Mutating a minibinder against a nematode cytidine deaminase

The target is a cytidine deaminase from Rhabditida, an enzyme that converts cytidine to uridine. The site is a surface where helix, strand and loop meet, with nonpolar side chains lying among charged ones. The binder is an 85-residue helical miniprotein. All structures and binding effects here are computed, and none is an experimental measurement.

Target sequence: MATTKANLTQFEQELVDKAVGAMEKAYCKYSGFKVGAALVCEDGEIIIGANHENASYGATICAERSAMVTALTKGHRKFKLLAVATELEAPCSPCGICRQYLIEFGDYKVILGSSTSDQIIETTTYGLLPYAFTPKSLDDHEKEAEERNHQEGEKKH

Starting binder: GYFERMIAAVEAQGLDAPPTQAGRNAMALARYLLDDPNLDDSDADSILAVMRKATPRDRRELLIETYERDPDLADYHAEQLLRDQ

Computed backbone of the complex, before any changes:
């Protein structure tokens, strides 16, 4: 949902500000395009991230993944909120790899903001990647495979 | 009930631990979640996670604030915290 920064709660506004502040940590020698992220863990710890570009562009780590891998290494597994900010006036969505990475850990709020405007998009990880392949998809496959193996075993006996 | 017993237990632990930035951040999240009219079970679990890691002072404060919004939720949290002991 498109909105403005003033319509966010104070907590959410401050989180966007942390994402904007994290942009100064970016290593973006090749594009100059700074992205910052601020991730809220279940216990309230806030982890920042920034994009780290690589000469081999496929090796680039986005701000969202930078924050997420840091949080995961610290032992976090559940998240309540993510803010992402870029220097574009219109909020920029995460790339497809980042959307998949984020949804691995469930459905939570995502706020897309800007360092140069008050424009905001409020969404969720599920809203960013509808019909996603998730851990539930793999759990369902395992359950269905077990059911088929049992049925085939019964036919052989 | 469980709320009153947990408040008494927290007060017995002493309230002198100094505040930290991590503690302020955690309390800010908990308050943000408590103010959401659509608070769900995942949010309730997050508030409890904050309580579990909080200083006794912050735990007491958050239990009281939770009670002011939703006494049944505060009683549930207090029950879980007492079981942790």
């Amino acid at each position: 949902m498109a909105t403005t920064k003033a319509n966010l709660t104070q907590f959410e506004q401050e989180l966007v500000d942390k994402a904007v502040g994290a942009m100064e940590k970016a290593y973006c020698k090749y594009s100059g395009f700074k992205v910052g992220a601020a991730l809220v863990c279940e216990d309230g710890e806030i982890i920042i991230g920034a994009n780290h570009e690589n000469a081999s562009y496929g090796a680039t780590i986005c701000a969202e993944r930078s924050a997420m891998v840091t949080a995961l290494t610290k032992g976090h597994r559940k998240f309540k909120l993510l803010a992402v900010a870029t220097e574009l006036e219109a909020p920029c969505s995460p790339c497809g790899i980042c959307r998949q990475y984020l949804i691995e850990f469930g459905d939570y709020k995502v706020i897309l903001g800007s360092s140069t405007s008050d424009q905001i998009i409020e969404t969720t990880t599920y809203g960013l990647l509808p019909y996603a392949f998730t851990p539930k998809s793999l759990d369902d496959h395992e359950k269905e495979a077990e059911e088929r193996n049992h049925q085939e075993g019964e036919k052989k006996h | 009930g469980y709320f009153e017993r947990m408040i008494a237990a927290v007060e017995a632990q002493g309230l002198d631990a100094p505040p930290t930035q991590a503690g302020r951040n955690a309390m800010a999240l908990a308050r943000y979640l408590l103010d959401d009219p659509n608070l769900d079970d995942s949010d309730a679990d997050s508030i409890l996670a904050v309580m579990r890691k909080a200083t006794p002072r912050d735990r007491r404060e958050l239990l009281i604030e939770t009670y002011e919004r939703d006494p049944d939720l505060a009683d549930y949290h207090a029950e879980q915290l007492l079981r942790d002991q």

The target's site includes F11, E12 and K18 in helix, V40, C41, G44, I46, K80, L81 and K109 in strands, and T9, E42 and D43 in loops. The binder faces it with helices 2 and 3. Each step mutates the working design, the best so far, and is compared with it.

Q: Step 1 changes Y to D at position 32, in binder helix 2. The tyrosine rests against target T9, F11, E12 and L81 and hydrogen bonds to E12. What happens?

A: Predicted binding is greatly reduced, and the mutation is dropped. No reliable complex emerges. Aspartate removes the ring and would bring negative charge near target E12, and either could be costly.

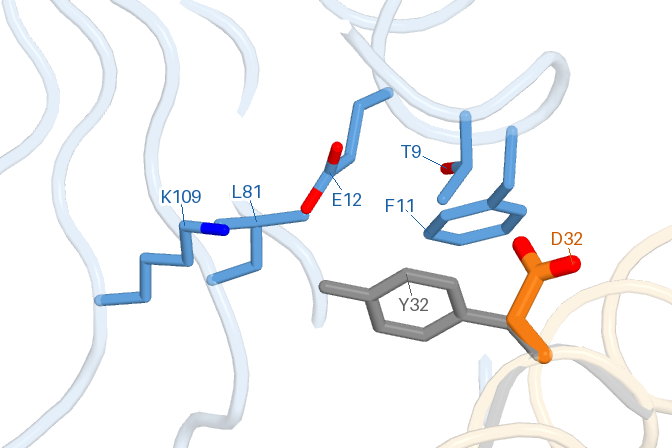
Y to D at position 32, overlaid on the earlier pose near target T9, F11, E12, L81 and K109, with the old side chain gray, the new one orange and target residues blue. Throughout, dashed lines are the polar contacts of just the one model drawn; only those that persist from model to model count as bonds in the text.

Q: Step 2 changes L to A at position 29, also in helix 2. The leucine nestles among target F11, V40, G44 and K80. How does alanine fare?

A: It comes out far behind in the prediction, so leucine stays. The binder has no dependable placement, probably because a methyl group leaves much of this nonpolar patch uncovered.

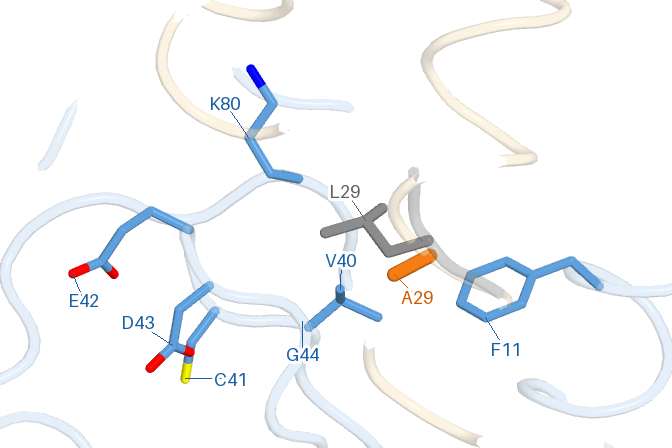
L to A at position 29, with target F11, V40 to G44, and K80.

Q: Step 3 changes A to V at position 28 and S to Y at position 46. The alanine touches target F11, while the serine, in helix 3, lies against target E42 and K80. What does the pair do?

A: Predicted affinity falls steeply, and neither mutation is kept. The pose becomes uncertain. Branched valine suits helices less than alanine does, and tyrosine may crowd the serine's space, but the two effects cannot be separated.

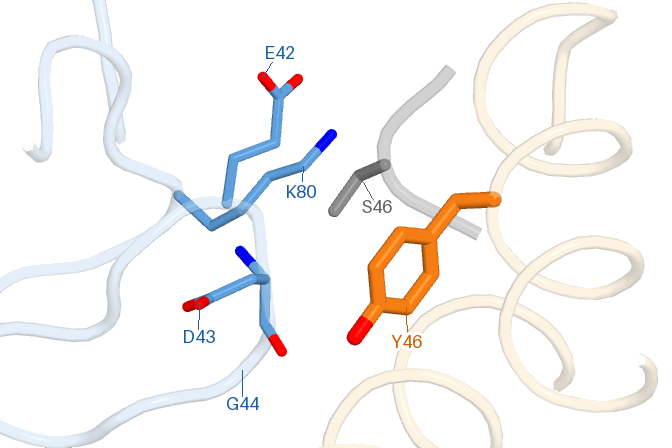
S to Y at position 46, with target E42, D43, G44 and K80.

Q: Step 4 changes A to R at position 49, in helix 3, and H to L at position 77, in helix 5. Neither original residue has a lasting target contact. What follows?

A: Predicted binding is essentially unchanged, and the working design stands. Binder R49 forms a salt bridge with target E42 but also approaches the positive target K78, so attraction and repulsion may cancel. Binder L77 makes no regular contact.

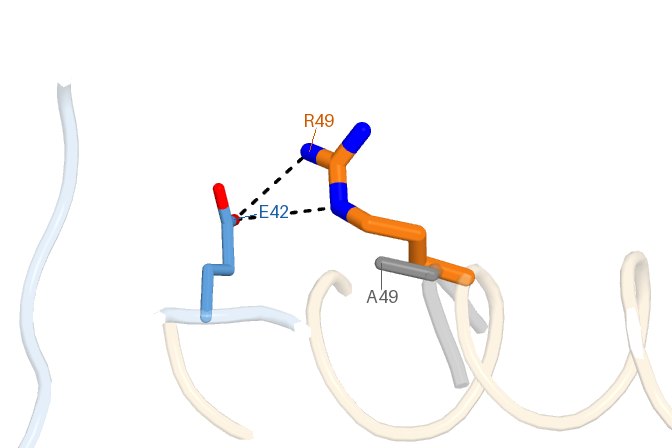
A to R at position 49, with target E42.

Q: Step 5 changes L to K at position 29, replacing the leucine that meets target F11, V40, G44 and K80. What is the effect?

A: Predicted binding is much reduced, with no trustworthy pose, and lysine is discarded. Its charge would probably be partly buried on a nonpolar patch and close to target K80.

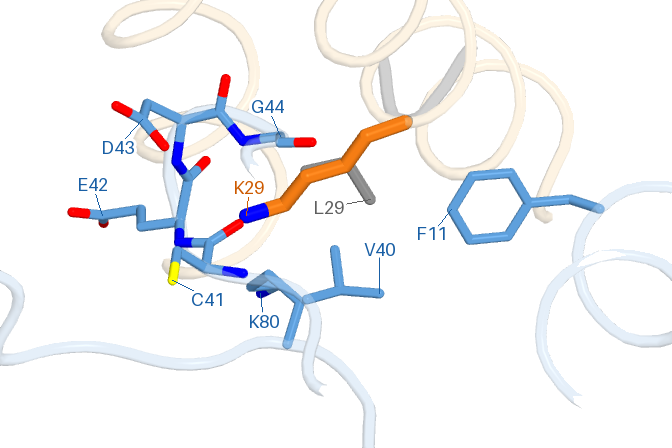
L to K at position 29, overlaid on the earlier pose with target F11, V40 to G44, and K80.

Q: Step 6 changes L to D at position 29, putting a negative charge into the same contact. How does this compare with leucine?

A: Predicted affinity drops sharply, and leucine remains. The model finds no convincing arrangement. Since alanine and both charges fare badly, the likely need is nonpolar bulk, for which a possible attraction to target K80 is no substitute.

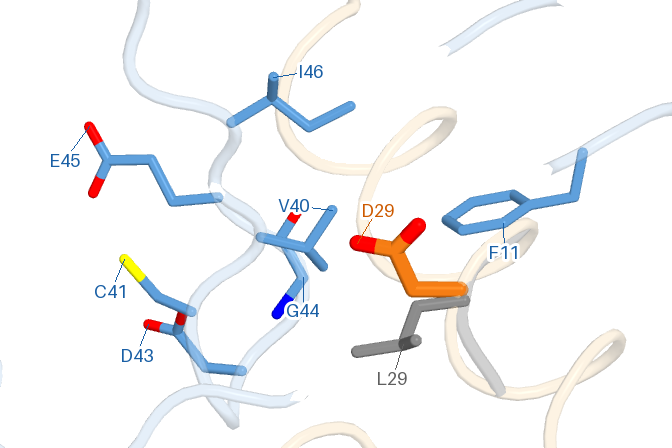
L to D at position 29, overlaid on the earlier pose with target F11, V40, C41 and D43 to I46.

Q: Step 7 changes A to F at position 28 and L to Y at position 29. Both original residues touch target F11, and the leucine also meets V40, G44 and K80. What do two rings do here?

A: The variant comes out about level in the prediction and is not adopted. Binder F28 contacts target Q10, F11 and E14. Binder Y29 keeps the leucine's partners, adds target E42 and D43, and hydrogen bonds to the backbone of C41 and E42. Fitting the rings or stripping water from polar groups may offset the extra contact.

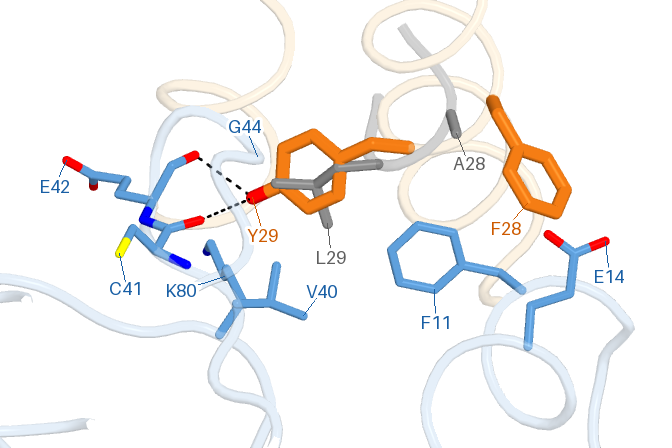
A to F at position 28 and L to Y at position 29, with target F11, E14, V40, C41, E42, G44 and K80.

Q: Step 8 changes A to Y at position 26 and L to Y at position 33, both in helix 2. The alanine grazes target D43 and G44, and the leucine leans on target K80. What is the result?

A: Predicted binding is heavily reduced, and both mutations are dropped. The tyrosines touch only what their predecessors did, while binder S42 loses its hydrogen bond to target K80 and binder D43 loses its salt bridge to it. The added bulk seems to disturb the fit around that lysine, though either ring could be responsible.

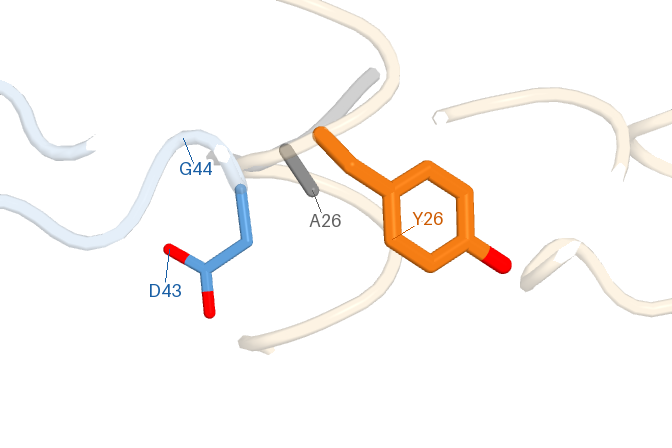
A to Y at position 26, with target D43 and G44.

Q: Step 9 changes D to N at position 40, a binder loop residue with no steady target contact. Does removing its charge matter?

A: Predicted affinity holds about steady, so aspartate stays. Asparagine does not engage the target either, and the charge here appears unimportant.

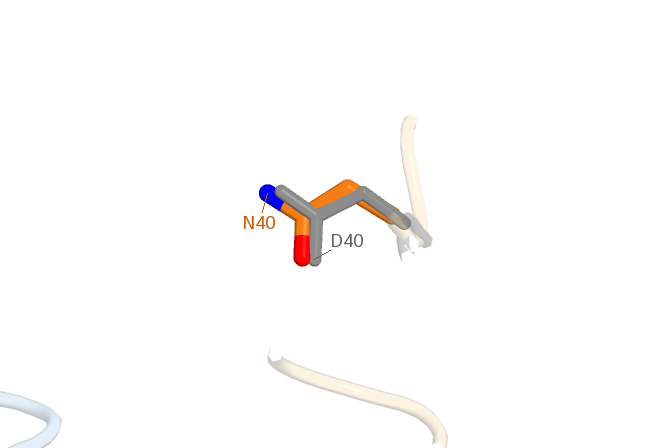
D to N at position 40, with no target residue near enough to draw.

Q: Step 10 changes N to T at position 25, in helix 2, where the asparagine only brushes target G44. How does threonine do?

A: Predicted binding is improved, and this becomes the working design. Threonine settles against target I46, and binder A49 gains contact with target D43. The short side chain may fit better beside the isoleucine and let helix 3 sit closer.

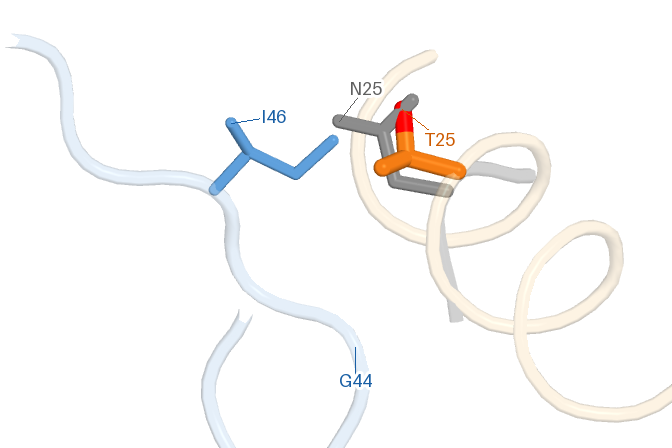
N to T at position 25, with target G44 and I46.

Q: Step 11 changes Y to F at position 32. This keeps the ring that lies on target T9, F11 and E12 and removes the hydroxyl that bonds to E12. What happens?

A: The variant lands far behind in the prediction, without a reliable pose, and tyrosine is retained. Only the hydroxyl differs, which suggests that its hydrogen bond is central to placing the binder.

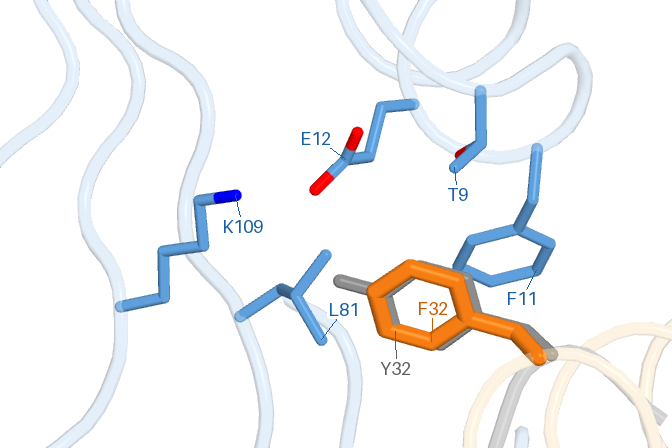
Y to F at position 32, with target T9, F11, E12, L81 and K109.

Q: Step 12 changes P to E at position 19, in a loop, and D to A at position 35, in helix 2. Neither residue regularly touches the target. How does the pair fare?

A: It comes out ahead in the prediction, and both mutations are carried forward. Neither new residue has a steady contact, so the interface does not explain the gain. Alanine may steady the helix, but neither mutation can be credited alone.

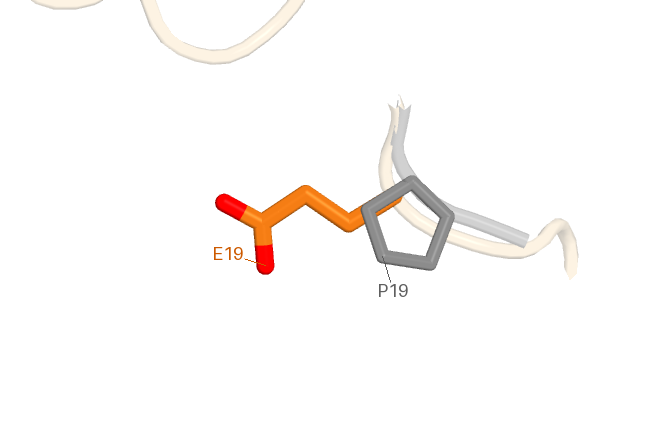
P to E at position 19, with no target residue in drawing range.

Q: Step 13 changes T to D at position 25, where the threonine sits against target I46. What does a charge do here?

A: Predicted affinity rises, and D25 joins the working design. Aspartate keeps the contact with I46, so contacts alone do not account for the gain. Attraction to nearby target K18 is plausible, although this model shows no salt bridge between them.

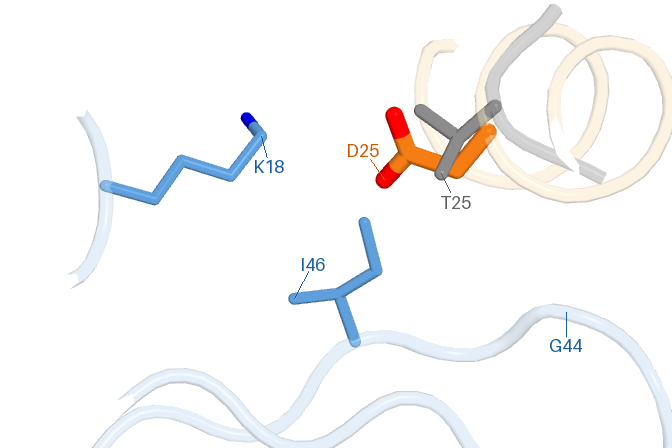
T to D at position 25, with target K18, G44 and I46.

Q: Step 14 changes D to R at position 25 and A to Q at position 26. The aspartate contacts target I46, and the alanine skims target D43 and G44. What follows?

A: Predicted binding is greatly reduced, and both mutations are set aside. No dependable complex forms in the model. Arginine could repel target K18 and glutamine could crowd the loop, but their shares are unknown.

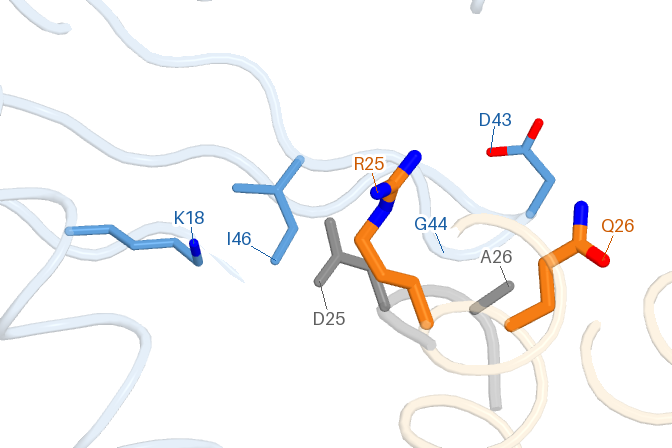
D to R at position 25 and A to Q at position 26, with target K18, D43, G44 and I46.

Q: Step 15 changes M to L at position 51, a helix 3 residue with no sustained target contact. What is the effect?

A: Predicted affinity falls, so methionine stays. Leucine also stays clear of the target, leaving the loss unexplained by contacts. Altered packing within the binder is one possibility.

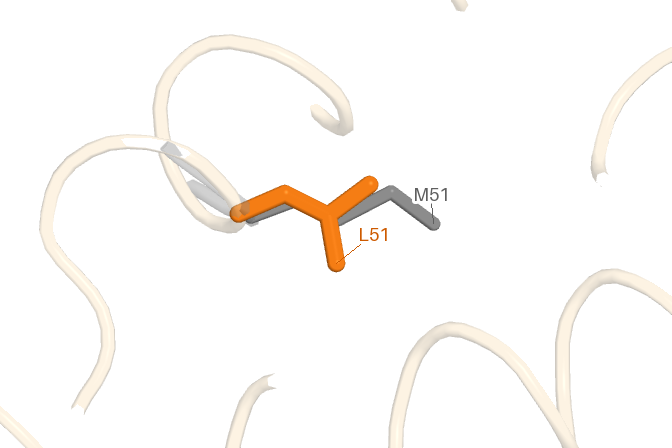
M to L at position 51, with no target residue close enough to show.

Q: Step 16 changes L to K at position 29 and K to Y at position 53. The leucine covers the patch around target F11 and V40, and the lysine, in helix 3, forms a salt bridge with target D43. How do they fare together?

A: The variant trails far behind in the prediction, with an uncertain pose, and is dropped. Tyrosine cannot form the salt bridge, but K29 alone caused a large loss in step 5, so this says little about position 53.

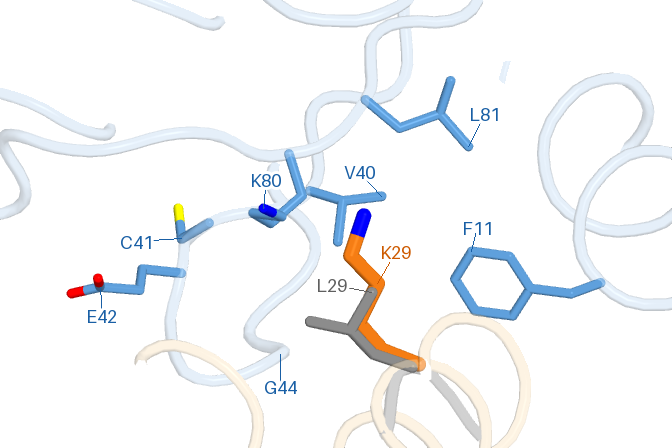
L to K at position 29, overlaid on the earlier pose with target F11, V40, C41, E42, G44, K80 and L81.

Q: Step 17 changes L to Y at position 29 alone, where the leucine meets target F11, V40, G44 and K80. What happens with A28 beside it?

A: Predicted affinity falls sharply, and leucine is kept. Tyrosine has the same partners but lacks the backbone hydrogen bonds of step 7. Binder D25 gains a salt bridge to target K18 and binder A26 meets target G44, while binder L33 and S46 leave target K80, suggesting that the ring tilts the binder. Step 7 also differed at positions 19, 25, 28 and 35, so tolerance for tyrosine seems to depend on context.

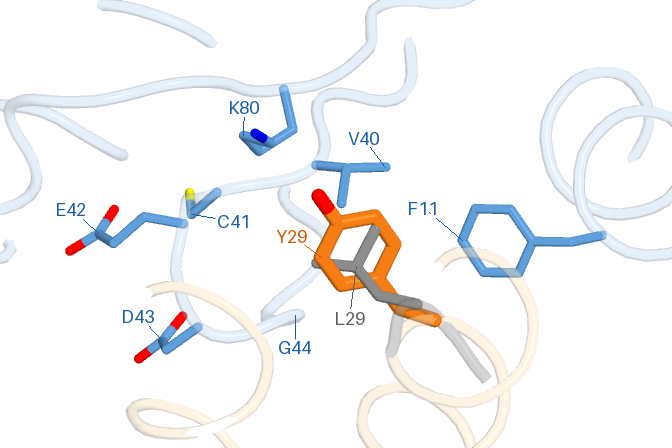
L to Y at position 29, with target F11, V40 to G44, and K80.

Q: Step 18 changes D to Q at binder position 43, in helix 3, where the aspartate forms a salt bridge with target K80. How does a neutral side chain do?

A: Predicted binding is reduced, and aspartate remains. Glutamine hardly reaches K80, and binder L33 loses contact with it. A new hydrogen bond from the backbone of binder S42 to K80 apparently does not make up for the lost charge pair.

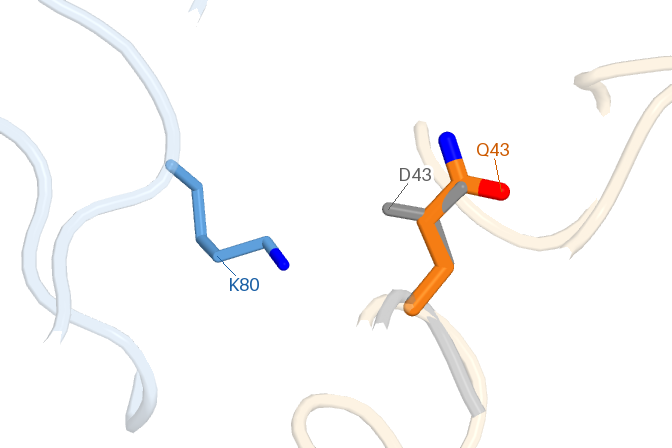
D to Q at binder position 43, with target K80.

The best design is that of step 13. It differs from the start by P to E at position 19, N to D at position 25 and D to A at position 35. Its predicted binding is greatly improved over the start, and its interface is modelled with confidence.

Final binder: GYFERMIAAVEAQGLDAPETQAGRDAMALARYLLADPNLDDSDADSILAVMRKATPRDRRELLIETYERDPDLADYHAEQLLRDQ

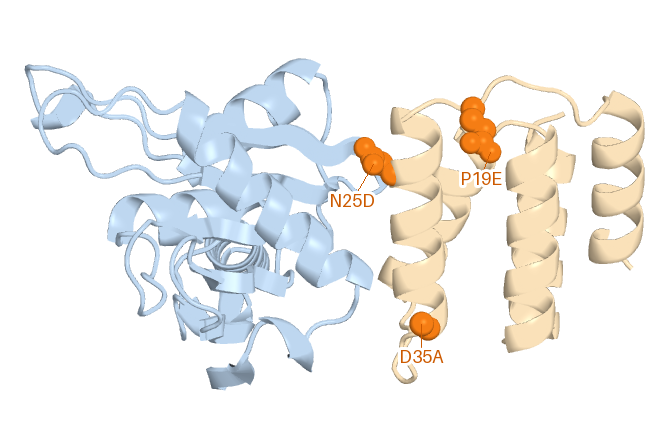
The final complex, with the target pale blue, the binder pale orange and side chains that differ from the start as orange spheres.

Against this target, the predictions favor two anchors on binder helix 2. One is leucine at position 29, covering target F11 and V40 with a medium-sized nonpolar side chain. The other is tyrosine at position 32, with its ring on target F11 and its hydroxyl bonded to E12. At position 25, beside target I46 and near K18, they favor a short side chain, with aspartate the best of those tried.

They also favor keeping target K80 surrounded by binder L33, S42, S46 and a negatively charged D43. In the final model, binder S46 bonds to the backbone of target E42, and binder A49, V50 and K53 meet target D43, the lysine through a salt bridge, though these contacts are not tested in isolation. Away from the interface, the predictions favor M51 and the pairing of E19 with A35.

The models argue against shrinking or charging position 29, losing the hydroxyl at position 32 and neutralizing binder D43. Extra bulk along the interface calls for caution, since it brings no predicted gain here and can loosen the contacts around target K80.